Shaping a Minibinder for an AbiEi Antitoxin Domain

An aspartate sits on a loop of the target, between an isoleucine and a glutamate, in a site that mixes acidic and nonpolar side chains. The target is an AbiEi antitoxin C-terminal domain-containing protein from Agromyces, possibly just one domain of it. All structures and binding effects here are model predictions, not experimental findings.

Target sequence: MARLPAVLGTDDLPLAELSAARLDGELFRLGAGWCPIDEPDLPALRAAAVGPRRPPPMIIERRSAAWVHGALPRPPQVAEYCVPHESRVAVRTDPGCVVREVAIDASDIAEYGGVRCTTVERTVFDLVRDVAADEEATIEIVRTLFTAAPWARHPVHRRVSSAHRLPHRAVALRRLAGALAA

Starting binder sequence: MARRRSRLRLRASRFYRIYRRLKKMSKSEAREFIRQRRRLVKRRSGNISPKAYRAFMDDLDELERIFRR

Co-folded model of the target and the binder:
């Protein structure tokens, strides 16, 4: 029996059938996928929608993680993943995703049905330090994350303030101040 | 024919996925899970065809019967 996952794509059913089922109201769109109407739109479903399809077991991070945690209306067009340095996994870049090697441990990782994603705290920590990202957009994402997870505010600020030799600390503190002020 | 087979696969897969989740729950958790799924689908029902809605509710009725307490 061919079982179908909770998040469907064109590898599971032909596009015409996915579209017809959506128009009939049996499926809804979630990111690039389609989900049965009975699935709640919560982090576990979102992680399944953006999670890596194959080994190596990559960790959803930054803006992709922000979407998983409900802070963006849509996932980024280019999925963002990381792998731990110790994994010794060859990093490959595809048009649909970027993968970076990072220092990360188990306390920064949440699991959703076998899919790994950075925690809200680590997601904020990574976002505020990402100098290539638009500052106003970053502040809005972080503000949304803090509204949904107010308990993360103090731990993240403490982490940025007290970390030894943290790259981009000044930028991160400015972005955190912006997100906390509103 | 291919369309009928795809819709049957979708419905069967959905039923089986819920069934597997329910088997891992206590009886009271299973009743609450089914109740919450009914509420979610009812909340979204404005865009569901009557046939699809009935099929989903019939499937939940059958699952509730299987896991009845």
């Amino acid at each position: 029996m061919a079982r179908l996952p909770a998040v469907l794509g064109t590898d599971d059913l032909p596009l015409a059938e996915l579209s017809a089922a959506r128009l009939d109201g049996e499926l809804f769109r979630l990111g690039a996928g389609w989900c049965p109407i009975d699935e709640p739109d919560l982090p576990a479903l979102r992680a399944a929608a953006v999670g890596p399809r194959r080994p190596p077991p990559m960790i959803i991070e930054r803006r992709s993680a922000a979407w998983v945690h409900g802070a963006l209306p849509r996932p980024p067009q280019v999925a963002e993943y990381c792998v731990p340095h110790e994994s010794r996994v060859a990093v490959r870049t595809d048009p649909g995703c970027v993968v970076r090697e990072v220092a990360i441990d188990a306390s920064d990782i949440a699991e959703y049905g076998g899919v790994r994603c950075t925690t809200v705290e680590r997601t904020v920590f990574d976002l505020v330090r990402d100098v290539a990202a638009d500052e106003e957009a970053t502040i809005e994402i972080v503000r949304t994350l803090f509204t949904a997870a107010p308990w993360a505010r103090h731990p993240v600020h403490r982490r940025v303030s007290s970390a030894h030799r943290l790259p981009h600390r000044a930028v991160a503190l400015r972005r955190l101040a912006g997100a906390l002020a509103a | 024919m291919a369309r009928r087979r795809s819709r049957l696969r979708l419905r069967a897969s959905r039923f089986y996925r819920i069934y597997r989740r329910l088997k891992k729950m206590s009886k009271s958790e299973a009743r609450e899970f089914i109740r919450q799924r009914r509420r979610l689908v009812k909340r979204r029902s404005g865009n569901i065809s009557p046939k699809a809605y009935r099929a989903f509710m019939d499937d939940l009725d059958e699952l509730e019967r299987i896991f009845r307490r």

The binder has 69 residues and three helices, and that aspartate is target D38. Replacements are always in the binder, and residues belong to the binder unless marked as the target's. Each variant is made from, and compared with, the working design, meaning the best so far.

Is R3P/R9F/R44I neutral for binding? In helix 1, R3 rests on target E17 and R9 on target L4. In helix 2, R44 lies against target F28 and I37 and hydrogen-bonds to the target backbone at I37 and E39.

Result: No, it is predicted to be very detrimental, and the binder finds no reliable placement. Isoleucine cannot make arginine's side-chain hydrogen bonds, and proline may disturb the helix.

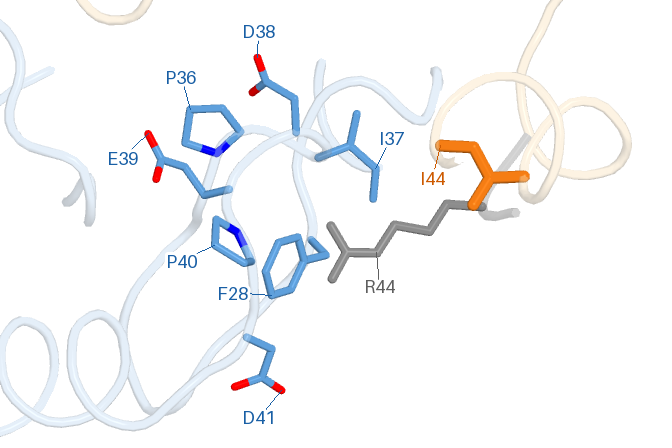
R44I is shown near target F28, I37 and E39, with the old side chain gray, the new one orange and target residues blue. Dashes in these pictures mark polar contacts in a single prediction; the discussion ignores those that don't recur across predictions.

Is R21N/F56H bad news for binding? R21 in helix 1 forms a salt bridge with target E39, and F56 in helix 3 leans on target D38.

Result: Yes, predicted binding suffers, and the pose becomes uncertain. Losing the charge pair or making the ring more polar could be responsible.

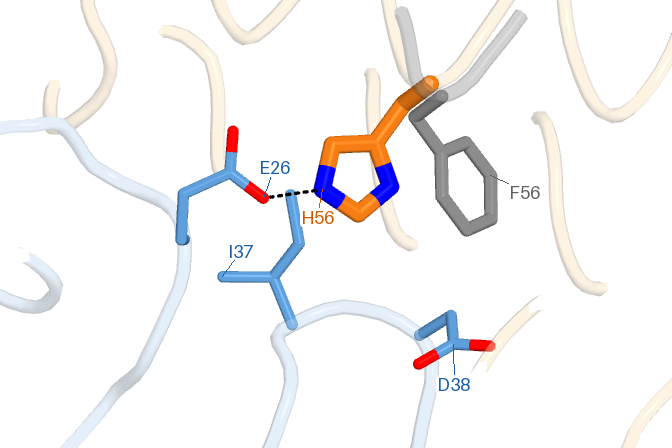
F56H is shown with target E26, I37 and D38.

Does S6A/R21D/F56A retain, exceed or fall short of the working design's binding? S6 in helix 1 touches target E17, while R21 and F56 meet target E39 and D38.

Result: It falls short in the prediction, without a dependable pose. Alanine removes the ring, and aspartate puts an acid near target E39; either might hurt.

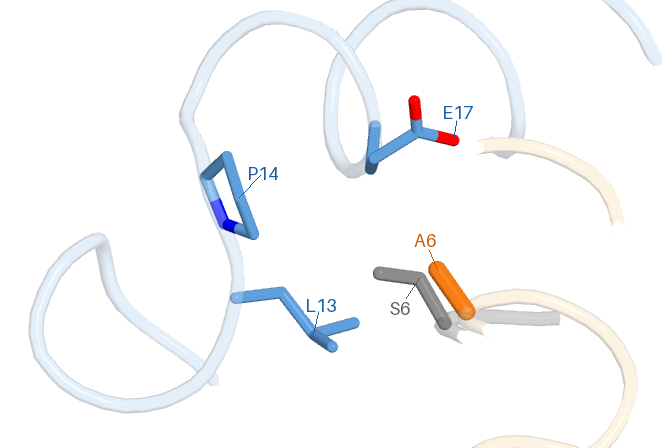
S6A is shown with target L13, P14 and E17.

Is R17K/A52E a neutral change? R17 in helix 1 hydrogen-bonds to the backbone of target L4, touches target A6 and pairs with target E39. A52 in helix 3 sits against target E26.

Result: No, the predicted harm is large, and the docking is unresolved. Lysine keeps the charge but lacks arginine's broad hydrogen-bonding head, while E52 may repel target E26.

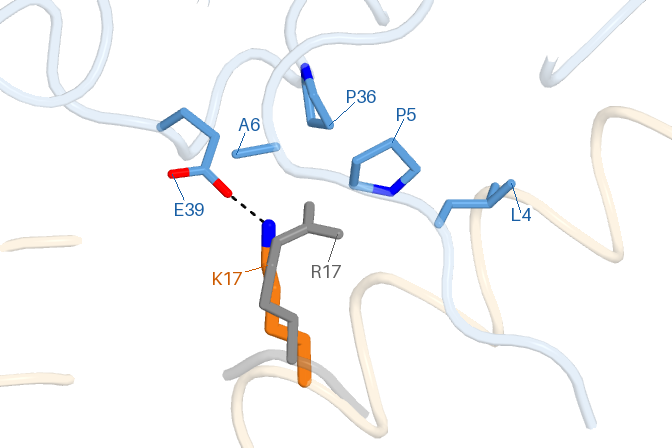
R17K is shown with target L4, A6 and E39.

Does Y16L/L40Q/R44E spell trouble? Y16 in helix 1 lies against target R3, L40 in helix 2 covers target D38 and P40, and R44 grips that same loop's backbone.

Result: Yes, predicted binding suffers badly, and no clear pose emerges. Glutamate at 44 is a plausible cause, since it cannot donate hydrogen bonds and brings negative charge to an acidic loop.

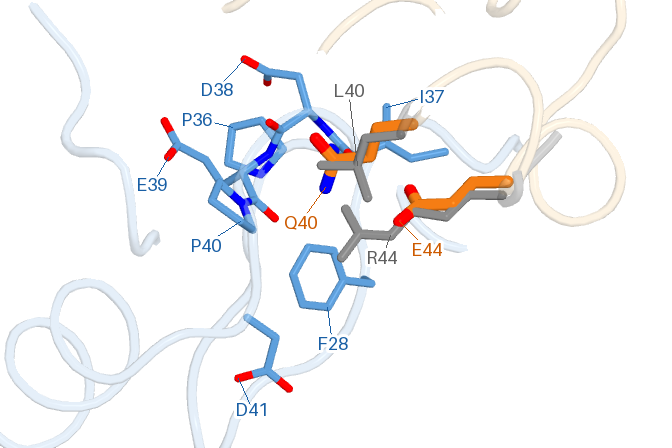
R44E and L40Q, laid onto the earlier design's pose, are shown with target I37, D38, E39 and P40.

Does R20I/R37K match, beat or trail the working design? R20 in helix 1 sits near the like-charged target R3. R37 in helix 2 forms salt bridges with target D38 and E39 and hydrogen-bonds to the former's backbone.

Result: It beats it in predicted binding and becomes the working design. I20 makes no lasting contact, and K37 keeps its hold on target D38 but not E39. L10 shifts from target L27 to L13. Relief of the repulsion may explain the gain, though the replacements are not tested separately.

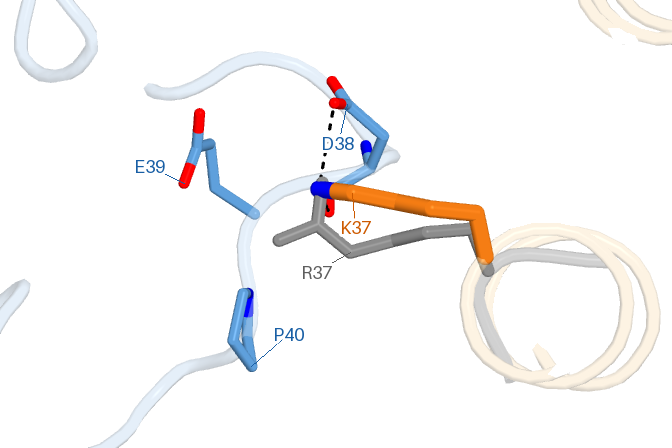
R37K is shown with target D38, E39 and P40.

Is R21D/A52S/D58R neutral? R21 by now has no steady target partner, nor does D58 in helix 3, while A52 touches target E26.

Result: No, it is predicted to be beneficial, and all three are carried forward. D21 and R58 make no stable target contacts, but S52 adds a hydrogen bond to target E26, a plausible source of the gain. R21D's presence here also casts more suspicion on F56 in the earlier losses.

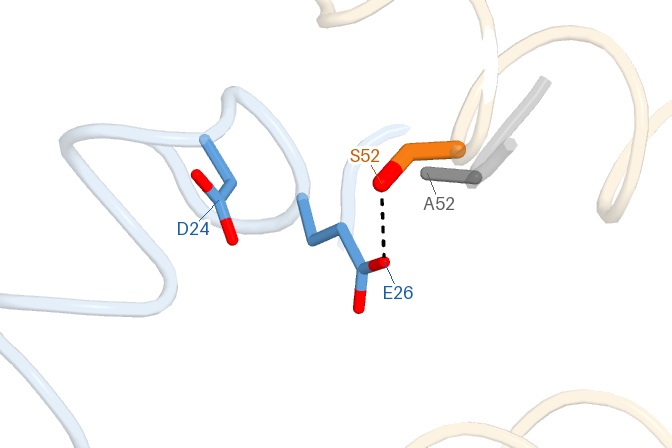
A52S is shown with target D24 and E26.

Is R9A/R14F/R17E bad news? Along helix 1, R9 touches target L4, R14 touches target D38, and R17 links target L4 and E39.

Result: Yes, predicted binding drops sharply, with no trustworthy pose. Three positive charges vanish, and E17 of the binder probably turns the attraction to target E39 into repulsion.

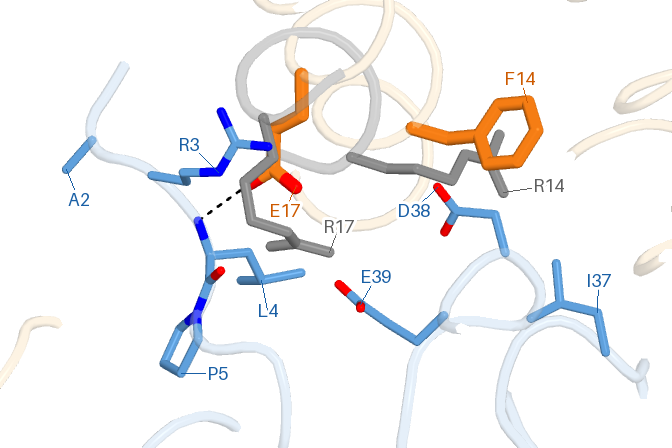
R17E and R14F are shown with target L4, D38 and E39.

How does S6K/L40K/I48N compare with the working design? S6 meets target E17, L40 meets target D38 and P40, and I48, in the loop after helix 2, nestles against target G25 and I37.

Result: It falls far short in the prediction, and its placement is unclear. Lysines near acids look attractive, but the loss of two nonpolar side chains may outweigh that.

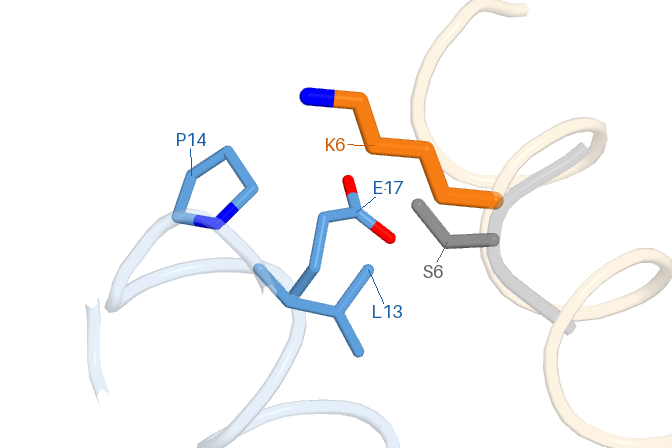
S6K is shown with target L13, P14 and E17.

Does L10V/R14L/I18Y leave binding unchanged? In helix 1, L10 lies against target L4 and L13, R14 meets target D38, and I18 only grazes that aspartate.

Result: No, it is predicted to be strongly detrimental, leaving no settled pose. Valine may be too short to reach the target leucines, and leucine at 14 offers the acid no charge partner.

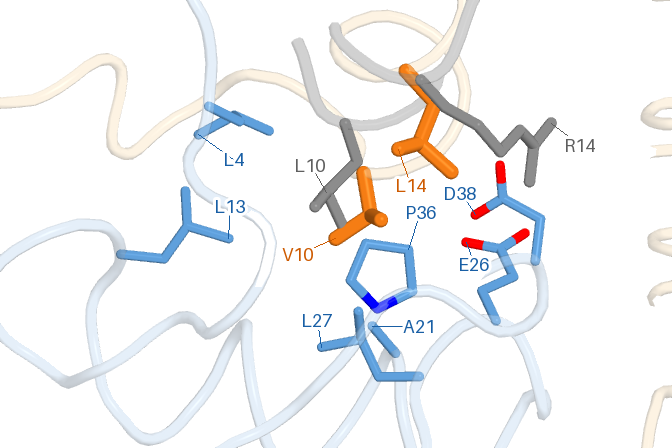
L10V and R14L are shown with target L4, L13 and D38.

Is S6T/L10R/S52A bad for binding? S6 touches target E17, L10 sits by the target leucines, and S52 hydrogen-bonds to target E26.

Result: Yes, predicted binding suffers greatly, and the complex is ill defined. A charge in a greasy patch is a likely cost, and alanine also gives up the serine's hydrogen bond.

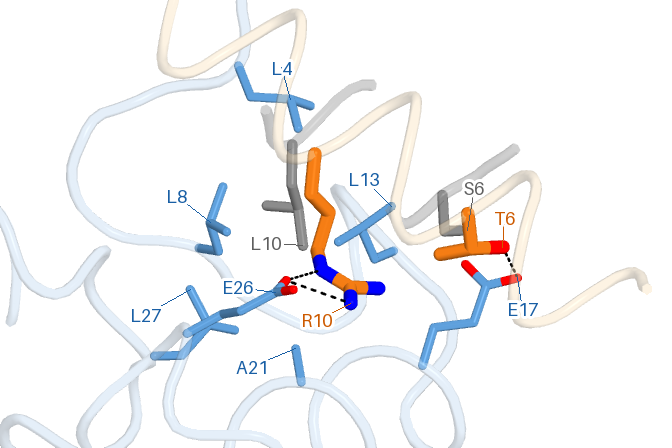
L10R and S6T are shown with target L4, L13, E17 and L27.

Does S6M/R38K/L40A retain, exceed or fall short of the working design's binding? S6 touches target E17, R38 in helix 2 has no regular target contact, and L40 covers target D38 and P40.

Result: It exceeds it in the prediction and becomes the working design. M6 still meets target E17, and A40 keeps only target D38. R14 gains a salt bridge with target D38 and contact with target P36, and K37 pairs with target E39, although R7 and K37 each lose a hydrogen bond to the target backbone. The small alanine may let the helices settle closer, but no single replacement can be credited.

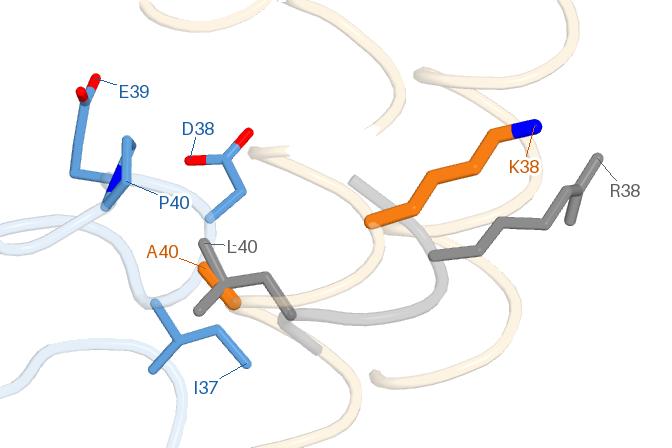
L40A and R38K are shown with target I37, D38, E39 and P40.

Is F33Y/N47L/D59Y neutral? F33 in helix 2 and D59 in helix 3 lack steady target contacts, and the loop residue N47 just brushes target D24 and G25.

Result: No, the predicted loss is large, and the pose is in doubt. The contacts do not explain this; the binder's own fold may be disturbed.

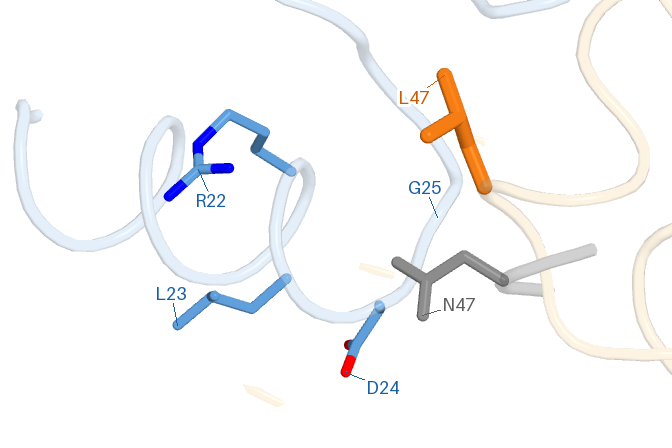
N47L is shown with target L23, D24 and G25.

Does R14L/Q36E/N47Q hurt binding? R14 touches target P36 and pairs with target D38. Q36 in helix 2 skims target P40 and L42, and N47 skims target D24 and G25.

Result: Yes, predicted binding falls steeply, with no convincing placement. The missing salt bridge is the likeliest reason, though E36 also adds an acid near an acidic loop.

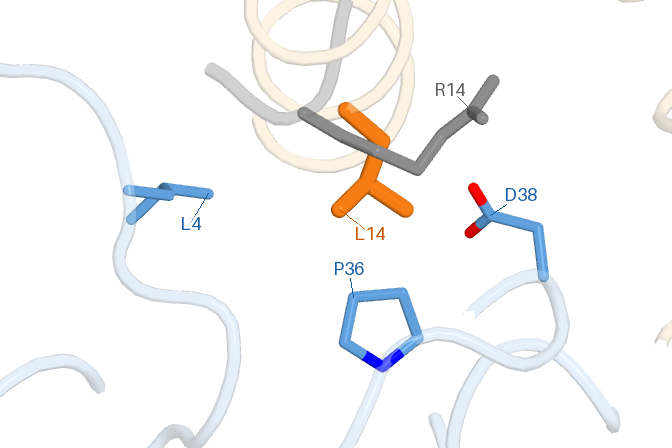
R14L is shown with target L4, P36 and D38.

Does R7E/S13A/R17F match, beat or trail the working design? In helix 1, R7 touches target A21 and pairs with target D24 and E26. S13 and R17 both hydrogen-bond to the backbone of target L4, and R17 also pairs with target E39.

Result: It trails far behind in predicted binding. E7 faces like charges at target D24 and E26, A13 scarcely reaches target M1 and L4, and F17 moves onto target A2 and R3. New salt bridges, from R14 to target E39 and D21 to target R3, apparently cannot offset the repulsion and lost bonds.

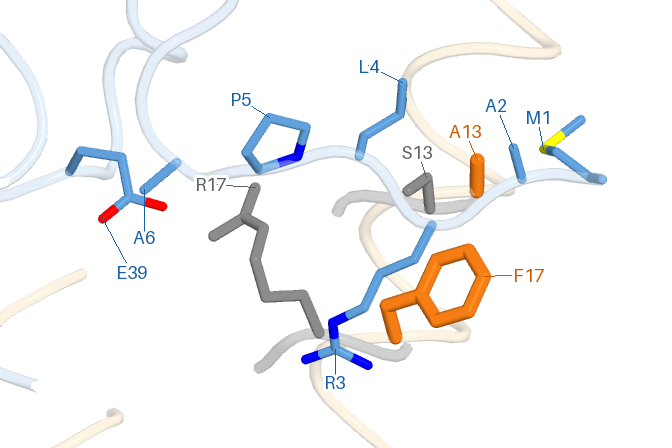
R17F and S13A are shown with target A2, R3, L4 and E39.

Is Q36A/I48A a neutral change? Q36 lightly touches target P40 and L42, and I48 now rests on target G25 and E26.

Result: Yes, it is predicted to be about neutral, and the working design stays. A36 still grazes target P40 and A48 keeps target G25, while F56 gains target P36 and R9 loses target L4. Neither larger side chain seems essential.

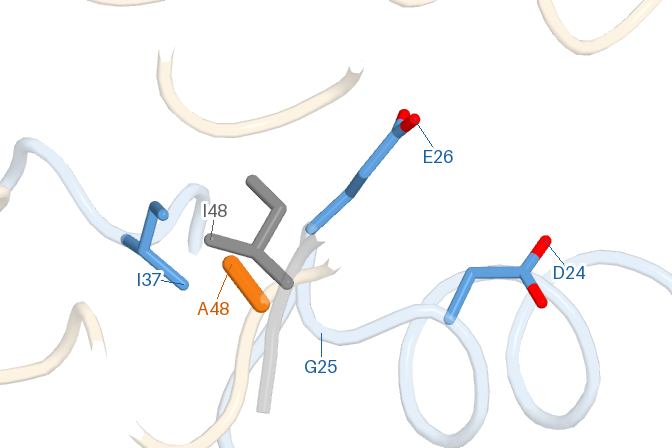
I48A is shown with target G25, E26 and I37.

Is R14Y/S49V/F56Q bad news? R14 pairs with target D38, the loop residue S49 barely reaches target D24, and F56 spreads across target E26, I37 and D38.

Result: Yes, predicted binding suffers heavily, and no firm pose is found. Losing both the salt bridge and the phenyl ring probably weakens the hold around target D38.

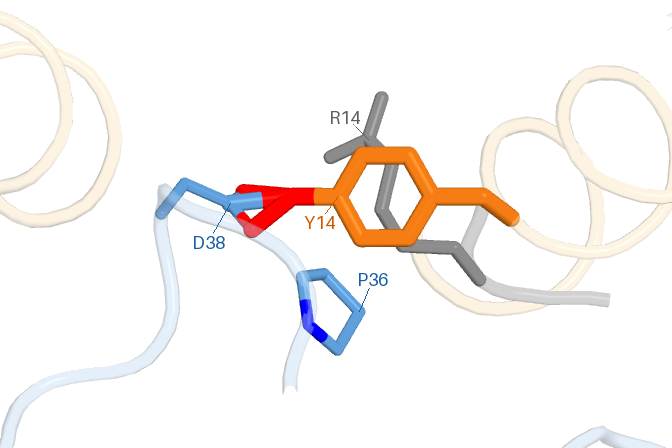
R14Y is shown with target P36 and D38.

The best design overall is the working design reached with S6M/R38K/L40A, which also carries R20I/R37K and R21D/A52S/D58R. It is predicted to bind far better than the start, with a confidently modelled interface.

Final binder sequence: MARRRMRLRLRASRFYRIYIDLKKMSKSEAREFIRQKKRAVKRRSGNISPKSYRAFMRDLDELERIFRR

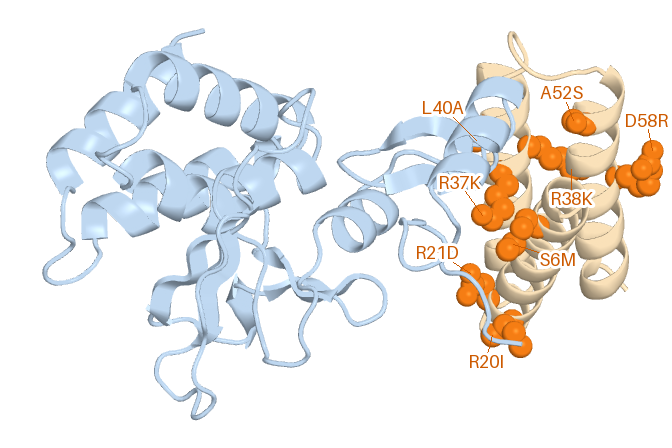
The final complex shows the target in pale blue, the binder in pale orange and side chains changed from the start as orange spheres.

What does this target want? The predictions favor positive side chains aimed at its acids: R7 at target D24 and E26, R14 at target D38, and R17 and K37 at target E39. They favor hydrogen-bond donors for its exposed backbone, with S13 and R17 at target L4 and R44 at target I37 and E39, plus a serine at 52 for target E26. Nonpolar contact comes from L10 on target L13 and L27, V41 on target I37 and D38, and the ring of F56. Methionine at 6 and alanine at 40 fit, and positions 36 and 48 tolerate alanine.

The predictions argue against acids facing the target's acids, a positive charge beside target R3, shortening or charging L10, and giving up F56 or the arginines at 14, 17 and 44. Since every variant combines replacements, these preferences for single positions remain inferences.